Look first at a phenylalanine in one of the target's loops, with a strand on either side of it. The target is a microcin J25-processing protein McjB C-terminal domain-containing protein from Bacillaceae, possibly just one domain of it, and facing it is a 63-residue minibinder. Every structure and every effect on binding here is computed rather than measured.

Here is the target: MMKYIQIIYETLLVNYYLKKYEFGYITELYGSKYGQLNQEGDMEKEKLTRLLNKIDKVCFWFFGNAQCLHRSLIGFKLVRKWGLPAELVIGVKKFPFGSHAWLEHDGSVVNDIQTVKESYIEVLRIGGQK

And here is our starting binder: SRRRRYEAIQFLLLEGGSMSAEDYAQKIADAPNLSPEKKARLERLFEEAREALEEVFEENGIQ

This is the structural model for those sequences.
């Protein structure tokens, strides 16, 4: 099982990367390094939800808010290492103007409300199959 | 360009997301410790992000 200490390490690492490197480089690095992991496991929905909730708790502890990019990058790496083919998605919308990042697995949003897929125009997807 | 698009996405995810231009301008106007120069810069960055993503919105039928 994923322990909070490992999630804390990954949170610090992601935050360091986002401060040191350009956004595009980080998304490409995570996609190339973790997006090719094999689909060998079928994690129960309850276990996936618990992992993603732990990630959210750690991110709120460090940053005090949602930090959708941080939690989605951490989740992408850890879920992929667990053997599930999660995809990182980034969308934009005009009204109100904004951007959001989330994770998908099997066509469903797994670390946010389902309506984010409907509210945002997808502009970047990491780890996807066509 | 791709760099401008990525800079816009990063700005919106970390700084200025999920509000109208009017709401963002009001938020900046109400900030107690920002110089007029810094307020203008933040409003410019917001507008630059809108410009960088305009093609995406036009391709999807959004004005």
């Amino acid at each position: 099982m994923m322990k909070y200490i490992q999630i804390i390490y990954e949170t610090l690492l992601v935050n360091y990367y986002l401060k040191k490197y350009e956004f595009g480089y980080i998304t490409e690095l995570y996609g190339s390094k973790y997006g090719q992991l094999n689909q060998e496991g079928d994690m129960e929905k309850e276990k996936l939800t618990r992992l993603l909730n732990k990630i959210d708790k750690v991110c709120f502890w460090f940053f005090g808010n949602a930090q959708c990019l941080h939690r989605s990058l951490i989740g992408f790496k850890l879920v992929r290492k667990w053997g599930l083919p999660a995809e990182l998605v980034i969308g934009v919308k005009k009204f109100p103007f904004g951007s959001h990042a989330w994770l998908e697995h099997d066509g469903s949003v797994v670390n946010d409300i389902q309506t984010v897929k409907e509210s945002y125009i997808e502009v970047l997807r990491i780890g996807g199959q066509k | 360009s791709r760099r401008r698009r990525y800079e816009a996405i990063q700005f919106l995810l970390l700084e200025g997301g999920s509000m109208s231009a009017e709401d963002y301008a009001q938020k900046i106007a109400d900030a107690p410790n920002l110089s007029p120069e810094k307020k203008a810069r933040l409003e410019r960055l917001f507008e630059e992000a809108r410009e960088a993503l305009e093609e995406v919105f036009e391709e999807n039928g959004i004005q």

That phenylalanine is the target's F97. The binder surrounds it with L12 from helix 1 and F46, A49, R50, L53 and F57 from helix 3. The binder's Y6, I9, Q10 and L13 meet another target phenylalanine, F23.

We begin with I9G and F57L. As far as binding the target goes, the pair is predicted to be highly detrimental. The binder's I9 touches target F23, and F57 spans target V92, K93, K94, F97 and I121. With both trimmed, no reliable complex emerges, perhaps because hydrophobic surface is lost and glycine loosens the helix. We keep the starting design.

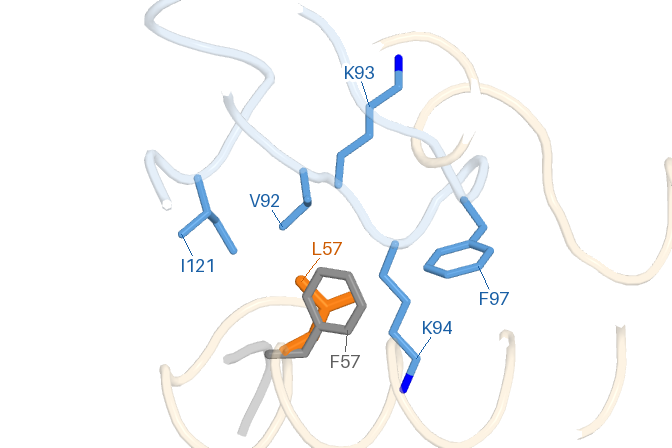
F57L is overlaid on the earlier pose near target V92, K94, F97 and I121, with the old side chain gray, the new one orange and the target's residues blue. In every panel, a dashed line is a polar contact in that particular model; the text counts only contacts that most of the models share.

For the S18L and L53E variant, we'd expect binding to be much weaker than the starting design's. The binder's loop residue S18 only grazes the target, whereas L53 rests on target V92 and F97. The variant can't be placed with confidence. A charge against those greasy side chains is the likelier culprit, though the edits aren't separated.

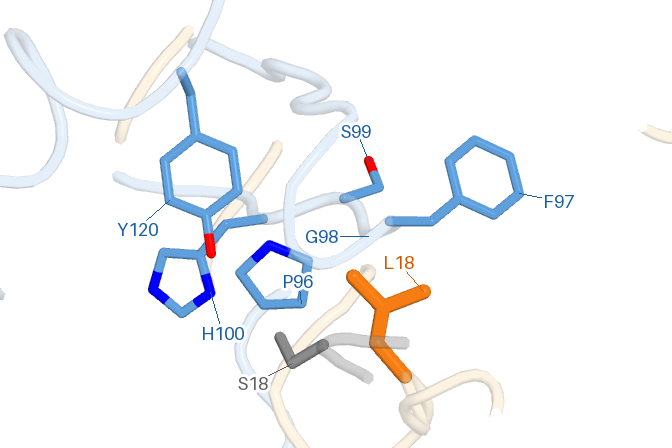
S18L is overlaid on the earlier pose beside target P96, F97, G98 and Y120.

Next, L12K and F46K on the binder: predicted binding sharply down. Both original side chains lie against target F97, with L12 also covering G98 and S99. With lysines there we get no dependable pose, plausibly because burying their charges costs too much.

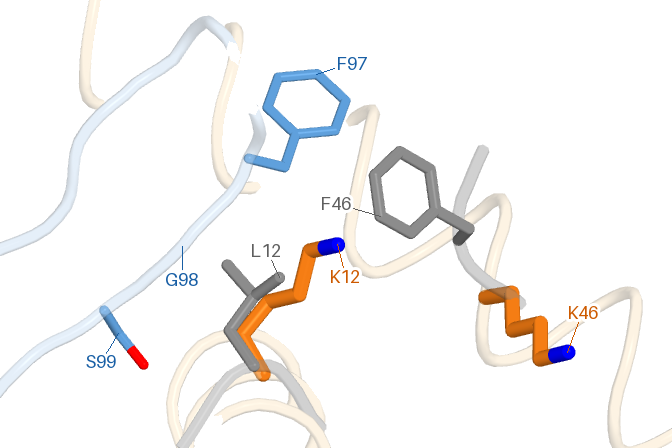
L12K and F46K are shown with target F97, G98 and S99.

As far as predicted binding goes, L13I with Q63S is about neutral. Binder position 13 trades target F23 for I90 while keeping L69, S99 and H100. At the binder's tail, serine preserves the backbone hydrogen bond to target K94. That looks like an even exchange, and we carry neither edit forward.

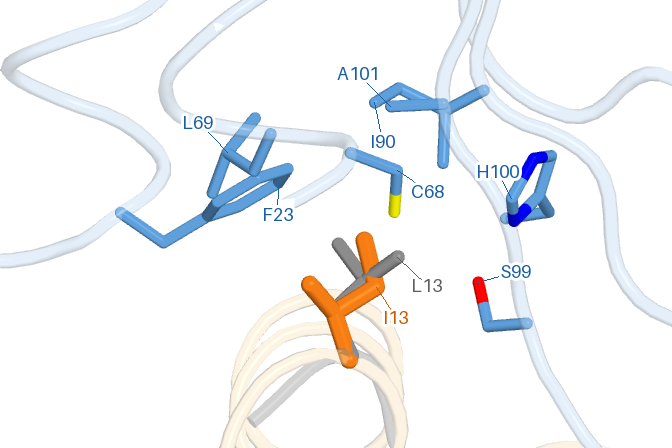
L13I is shown among target F23, L69, I90, S99 and H100.

For F46L with N60S, we'd expect binding roughly on par with the starting design's. The binder's L46 still meets target F97, and S60 still meets target I121. The backbone hydrogen bond to F97 simply passes from binder M19 to A21. The smaller side chains seem adequate, but we stay with the original.

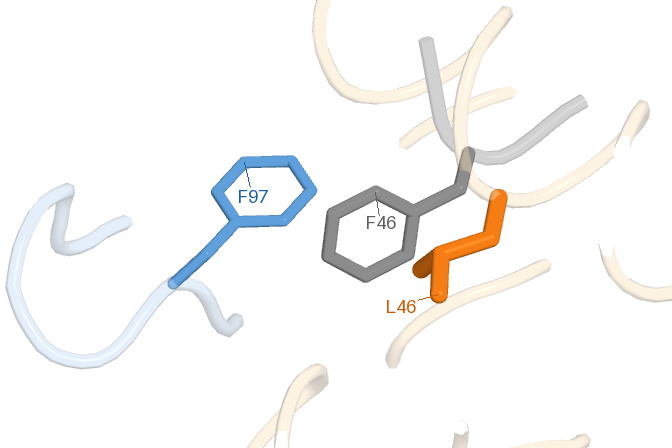
F46L is shown beside target F97.

Now I9A and F57Q on the binder: computed binding far down. We give up I9's bulk beside target F23 and put a polar amide where F57 lay across target V92, F97 and I121. No convincing complex forms. Losing that broad aromatic contact could explain it, though this round alone can't assign blame.

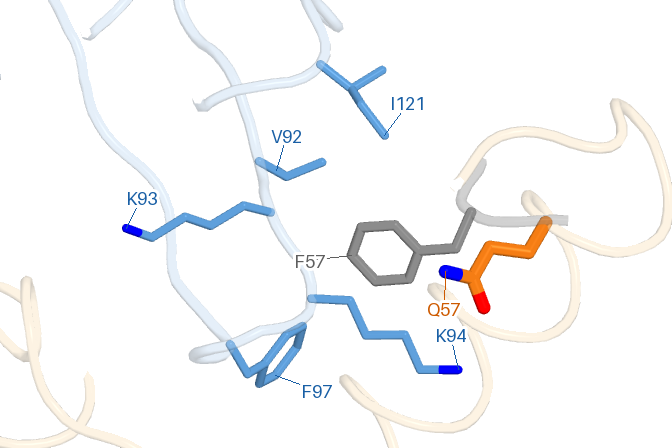
F57Q is overlaid on the earlier pose near target V92, K94, F97 and I121.

For binding the target, L12A with F46M is predicted to be very damaging. Both positions originally press on target F97, and the variant has no trustworthy placement. Neither replacement is charged, so we might infer that this patch needs the size and shape of a side chain as well as its greasiness.

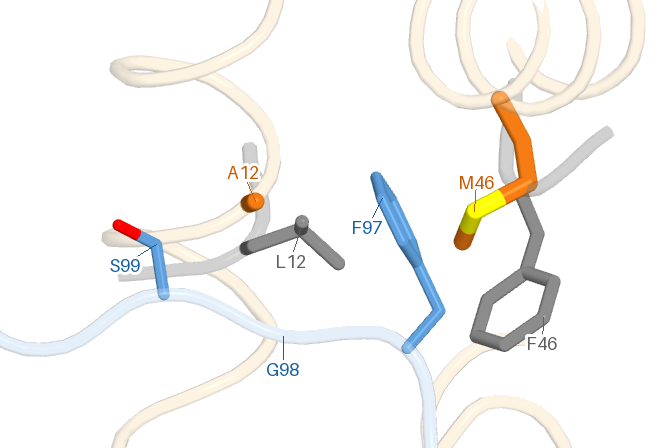
L12A and F46M are shown with target F97, G98 and S99.

For the Y6L and L13M variant, we'd expect stronger binding than the starting design's. The binder's L6 keeps target F23 and lets go of G24. M13 retains the leucine's partners, target F23, L69, S99 and H100, and adds C68, I90 and A101. Binder I9, meanwhile, leaves F23. Methionine's long, flexible chain may fill this pocket more fully, though either edit could contribute. Both go forward in the best design so far.

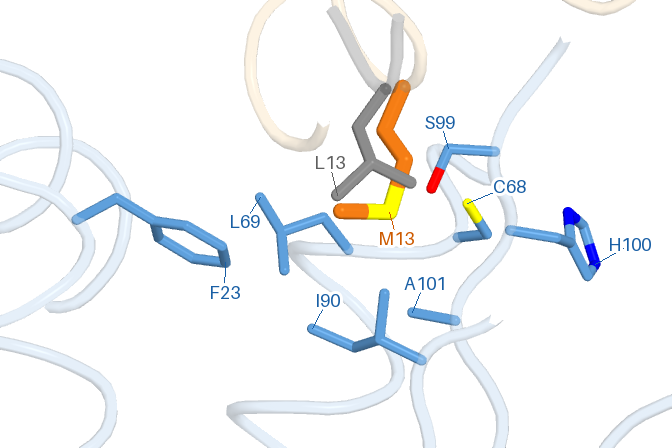
L13M is shown among target F23, C68, L69, I90, H100 and A101.

On that binder, I9V and A49K: predicted binding steeply down. Binder I9, which by now sits on target I90 and V92, becomes a valine that touches F23 and makes a backbone hydrogen bond to S99. A49 nestles against target F97, while lysine hardly reaches it. A long, charged residue may fit poorly there, and we keep neither edit.

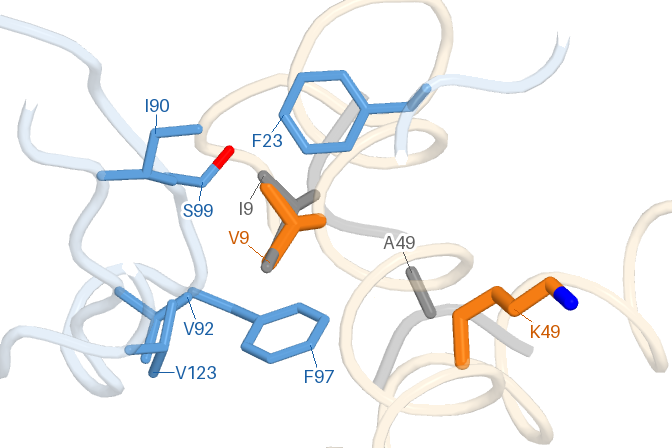
I9V and A49K are shown with target F23, I90, V92, F97 and S99.

As far as modelled binding goes, I9A with F46Y is beneficial. Alanine only brushes target I90 and V92, where isoleucine packed, and tyrosine keeps a ring against target F97. Elsewhere, binder L6 gains target L124, and the backbone bond to F97 moves from binder M19 to S18. The contacts don't clearly explain the gain, though a smaller residue may let helix 1 settle differently. We adopt both edits, and alanine's presence here casts more suspicion on the earlier F57Q.

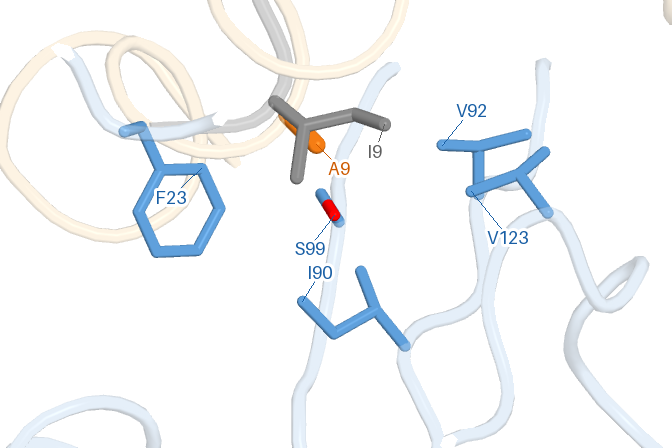
I9A is shown near target F23, I90, V92 and S99.

For G17N with S18G, we'd expect binding to be stronger than for the best design so far. In the binder's loop, G17 merely skims target F97 and G98, whereas asparagine hydrogen-bonds to the backbone of target S99. G18 keeps the backbone bond to F97, and its flexibility may help the loop make both. Binder V56 gains target I121, while M13 loses target F23 and A49 loses F97. Both edits go forward.

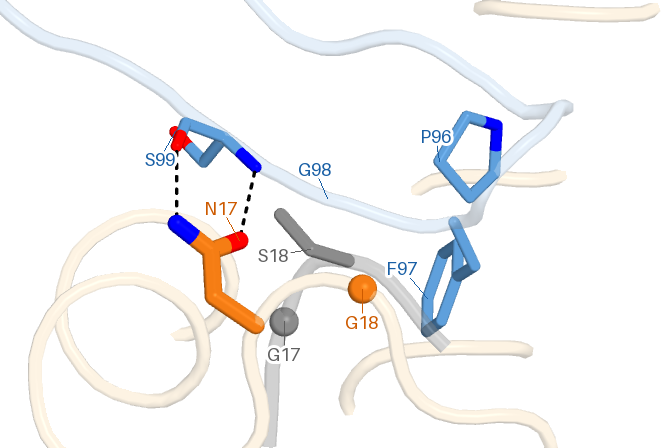
G17N and S18G are shown along target P96, F97, G98 and S99.

Then L53W and Q63E on the binder: predicted binding down a long way. Tryptophan keeps the leucine's contacts with target V92 and F97 and adds V123, and E63 retains the backbone bond to target K94. But binder V56 loses V123, and binder E54 loses its salt bridge to K94. The big ring may be displacing its neighbours, so added contact needn't help. We drop the pair.

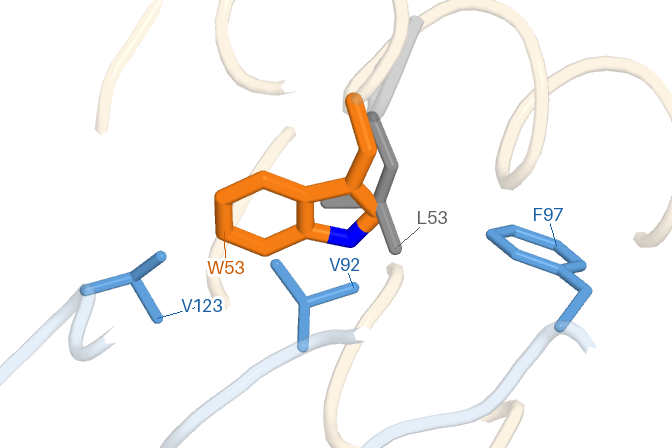
L53W is shown against target V92, F97 and V123.

As far as binding goes, G16V with F57D is predicted to be severely detrimental. Binder position 16 goes from grazing target F97 to having no lasting contact. D57 forms a salt bridge with target K94 but gives up the phenylalanine's broad packing. Binder E54 loses its own bridge, and the hydrogen bonds from N17 and G18 disappear. The new charge pair seems poor compensation, and neither edit stays.

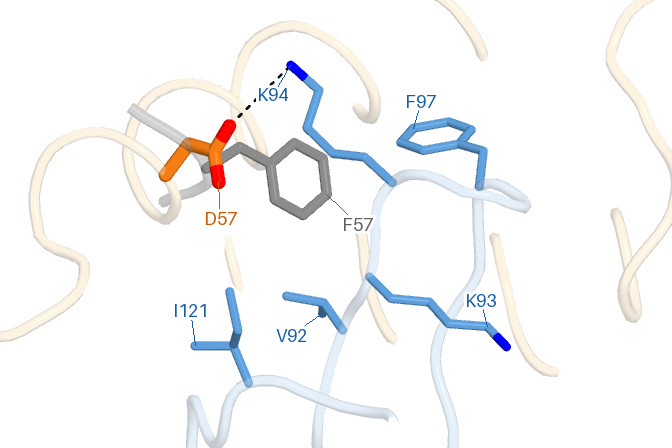
F57D is shown with target V92, K93, K94, F97 and I121.

For L6Y with G18S, both returns to the starting residues, we'd expect weaker binding than for the best design so far. Tyrosine keeps target L124, adds G24 and hydrogen-bonds to target E28, while serine preserves the backbone bond to F97. Among other shifts, however, binder L12 leaves target S99 and Y46 leaves F97. Those losses may outweigh the gains, and we keep L6 and G18.

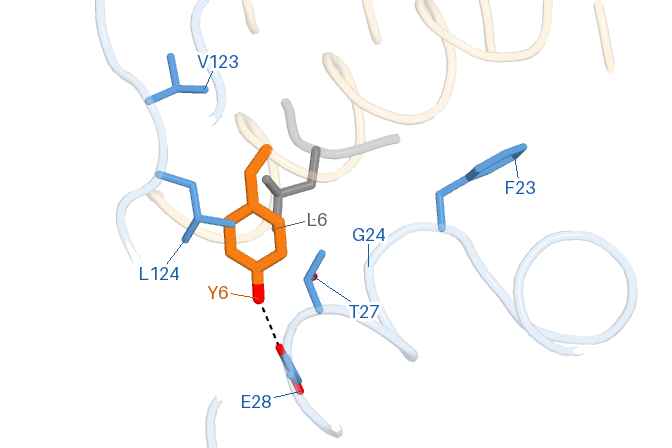
L6Y is shown near target F23, G24, E28 and L124.

L6S and A9L on the binder: modelled binding down. Serine gives up target L124 and only brushes target F23 and G24. Leucine packs against target I90 and V123, where alanine made little contact, while binder V56 loses I121. Bulk at position 9 apparently doesn't make up for its removal at position 6, so we leave both as they were.

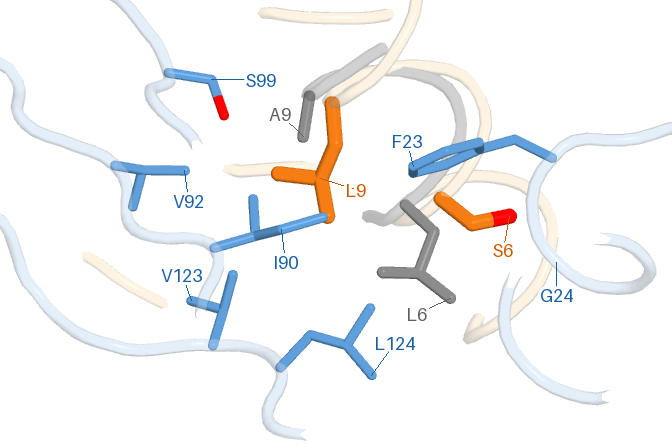
L6S and A9L are shown with target F23, I90, V123 and L124.

For binding the target, L12A with Y46D is computed to be deeply harmful. The binder's L12 covers target F97, G98 and S99, and Y46 flanks F97. The variant finds no credible pose and is set aside. As before, stripping hydrophobic bulk from around that ring is a plausible cause.

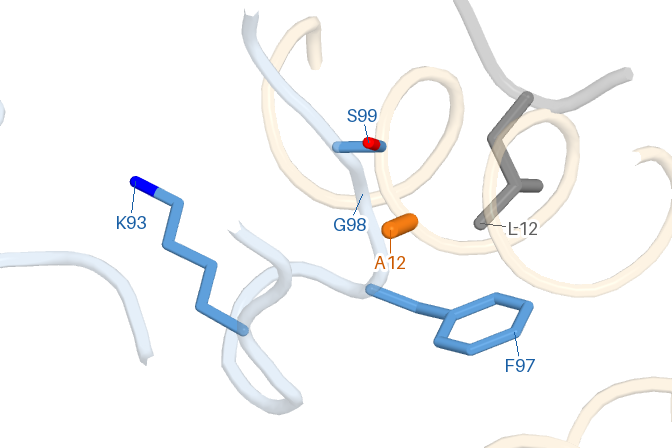
L12A is overlaid on the earlier pose near target K93, F97, G98 and S99.

For the Q10N and M13S variant, we'd expect far weaker binding than for the best design so far. Binder N10 still touches target F23. S13 keeps target L69 and makes a backbone hydrogen bond to S99, but the packing against C68, I90, H100 and A101 is gone. An underfilled pocket is the natural reading, and we take neither edit.

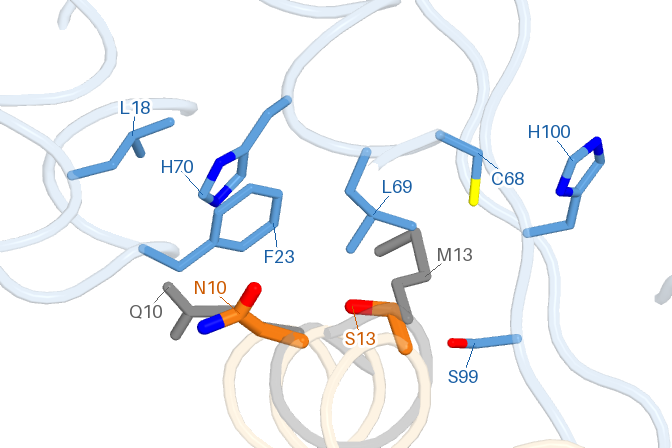
Q10N and M13S are shown with target F23, C68, L69, S99 and H100.

Q10V and G18S on the binder: predicted binding heavily down. Q10 rests on target F23 and G18 bonds to the backbone of target F97, but the variant gives no reliable complex to compare. Serine at 18 has allowed a pose before, so suspicion leans toward valine, which is branched and less comfortable in a helix.

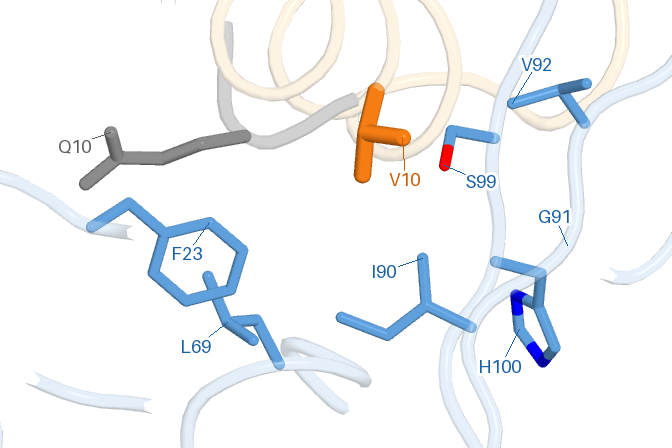
Q10V is overlaid on the earlier pose near target F23, L69, I90 and S99.

So the best design overall carries Y6L, I9A, L13M, G17N, S18G and F46Y, and it is predicted to bind far better than the start, with a confidently modelled interface.

Here is its sequence: SRRRRLEAAQFLMLEGNGMSAEDYAQKIADAPNLSPEKKARLERLYEEAREALEEVFEENGIQ

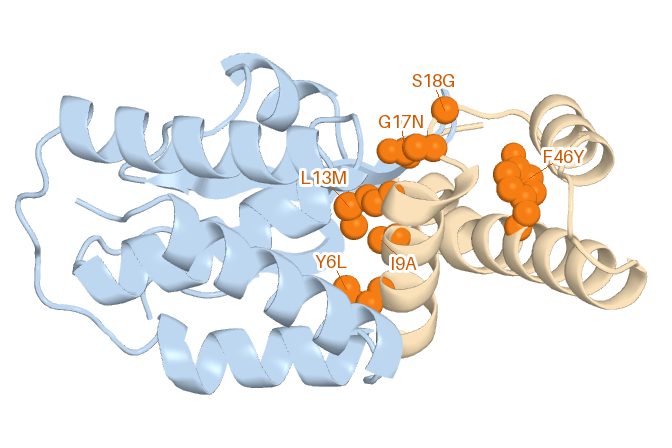
The whole final complex shows the target in pale blue and the binder in pale orange, with side chains that differ from the start as orange spheres.

What does this target want, then? Our edits come in pairs, so lessons about single positions are inferences. The predictions favor a hydrophobic cradle for target F97, built from the binder's L12, L53 and F57, with tyrosine at 46, where phenylalanine and leucine also seem workable. They favor methionine at binder position 13, reaching toward target C68, L69, I90 and A101. Along the same helix, they favor leucine at 6 against target L124, a small alanine at 9, and glutamine at 10 beside target F23. In the binder's loop, they favor N17 with G18, bonding to the target backbone at S99 and F97.

They disfavor charges in the cradle, small residues at binder positions 12 and 13, loss of the ring at 57, and probably tryptophan at 53 or valine at 10. Charge sits best at the rim, where the binder's R2, R3 and E54 pair with the target's E28, E22 and K94.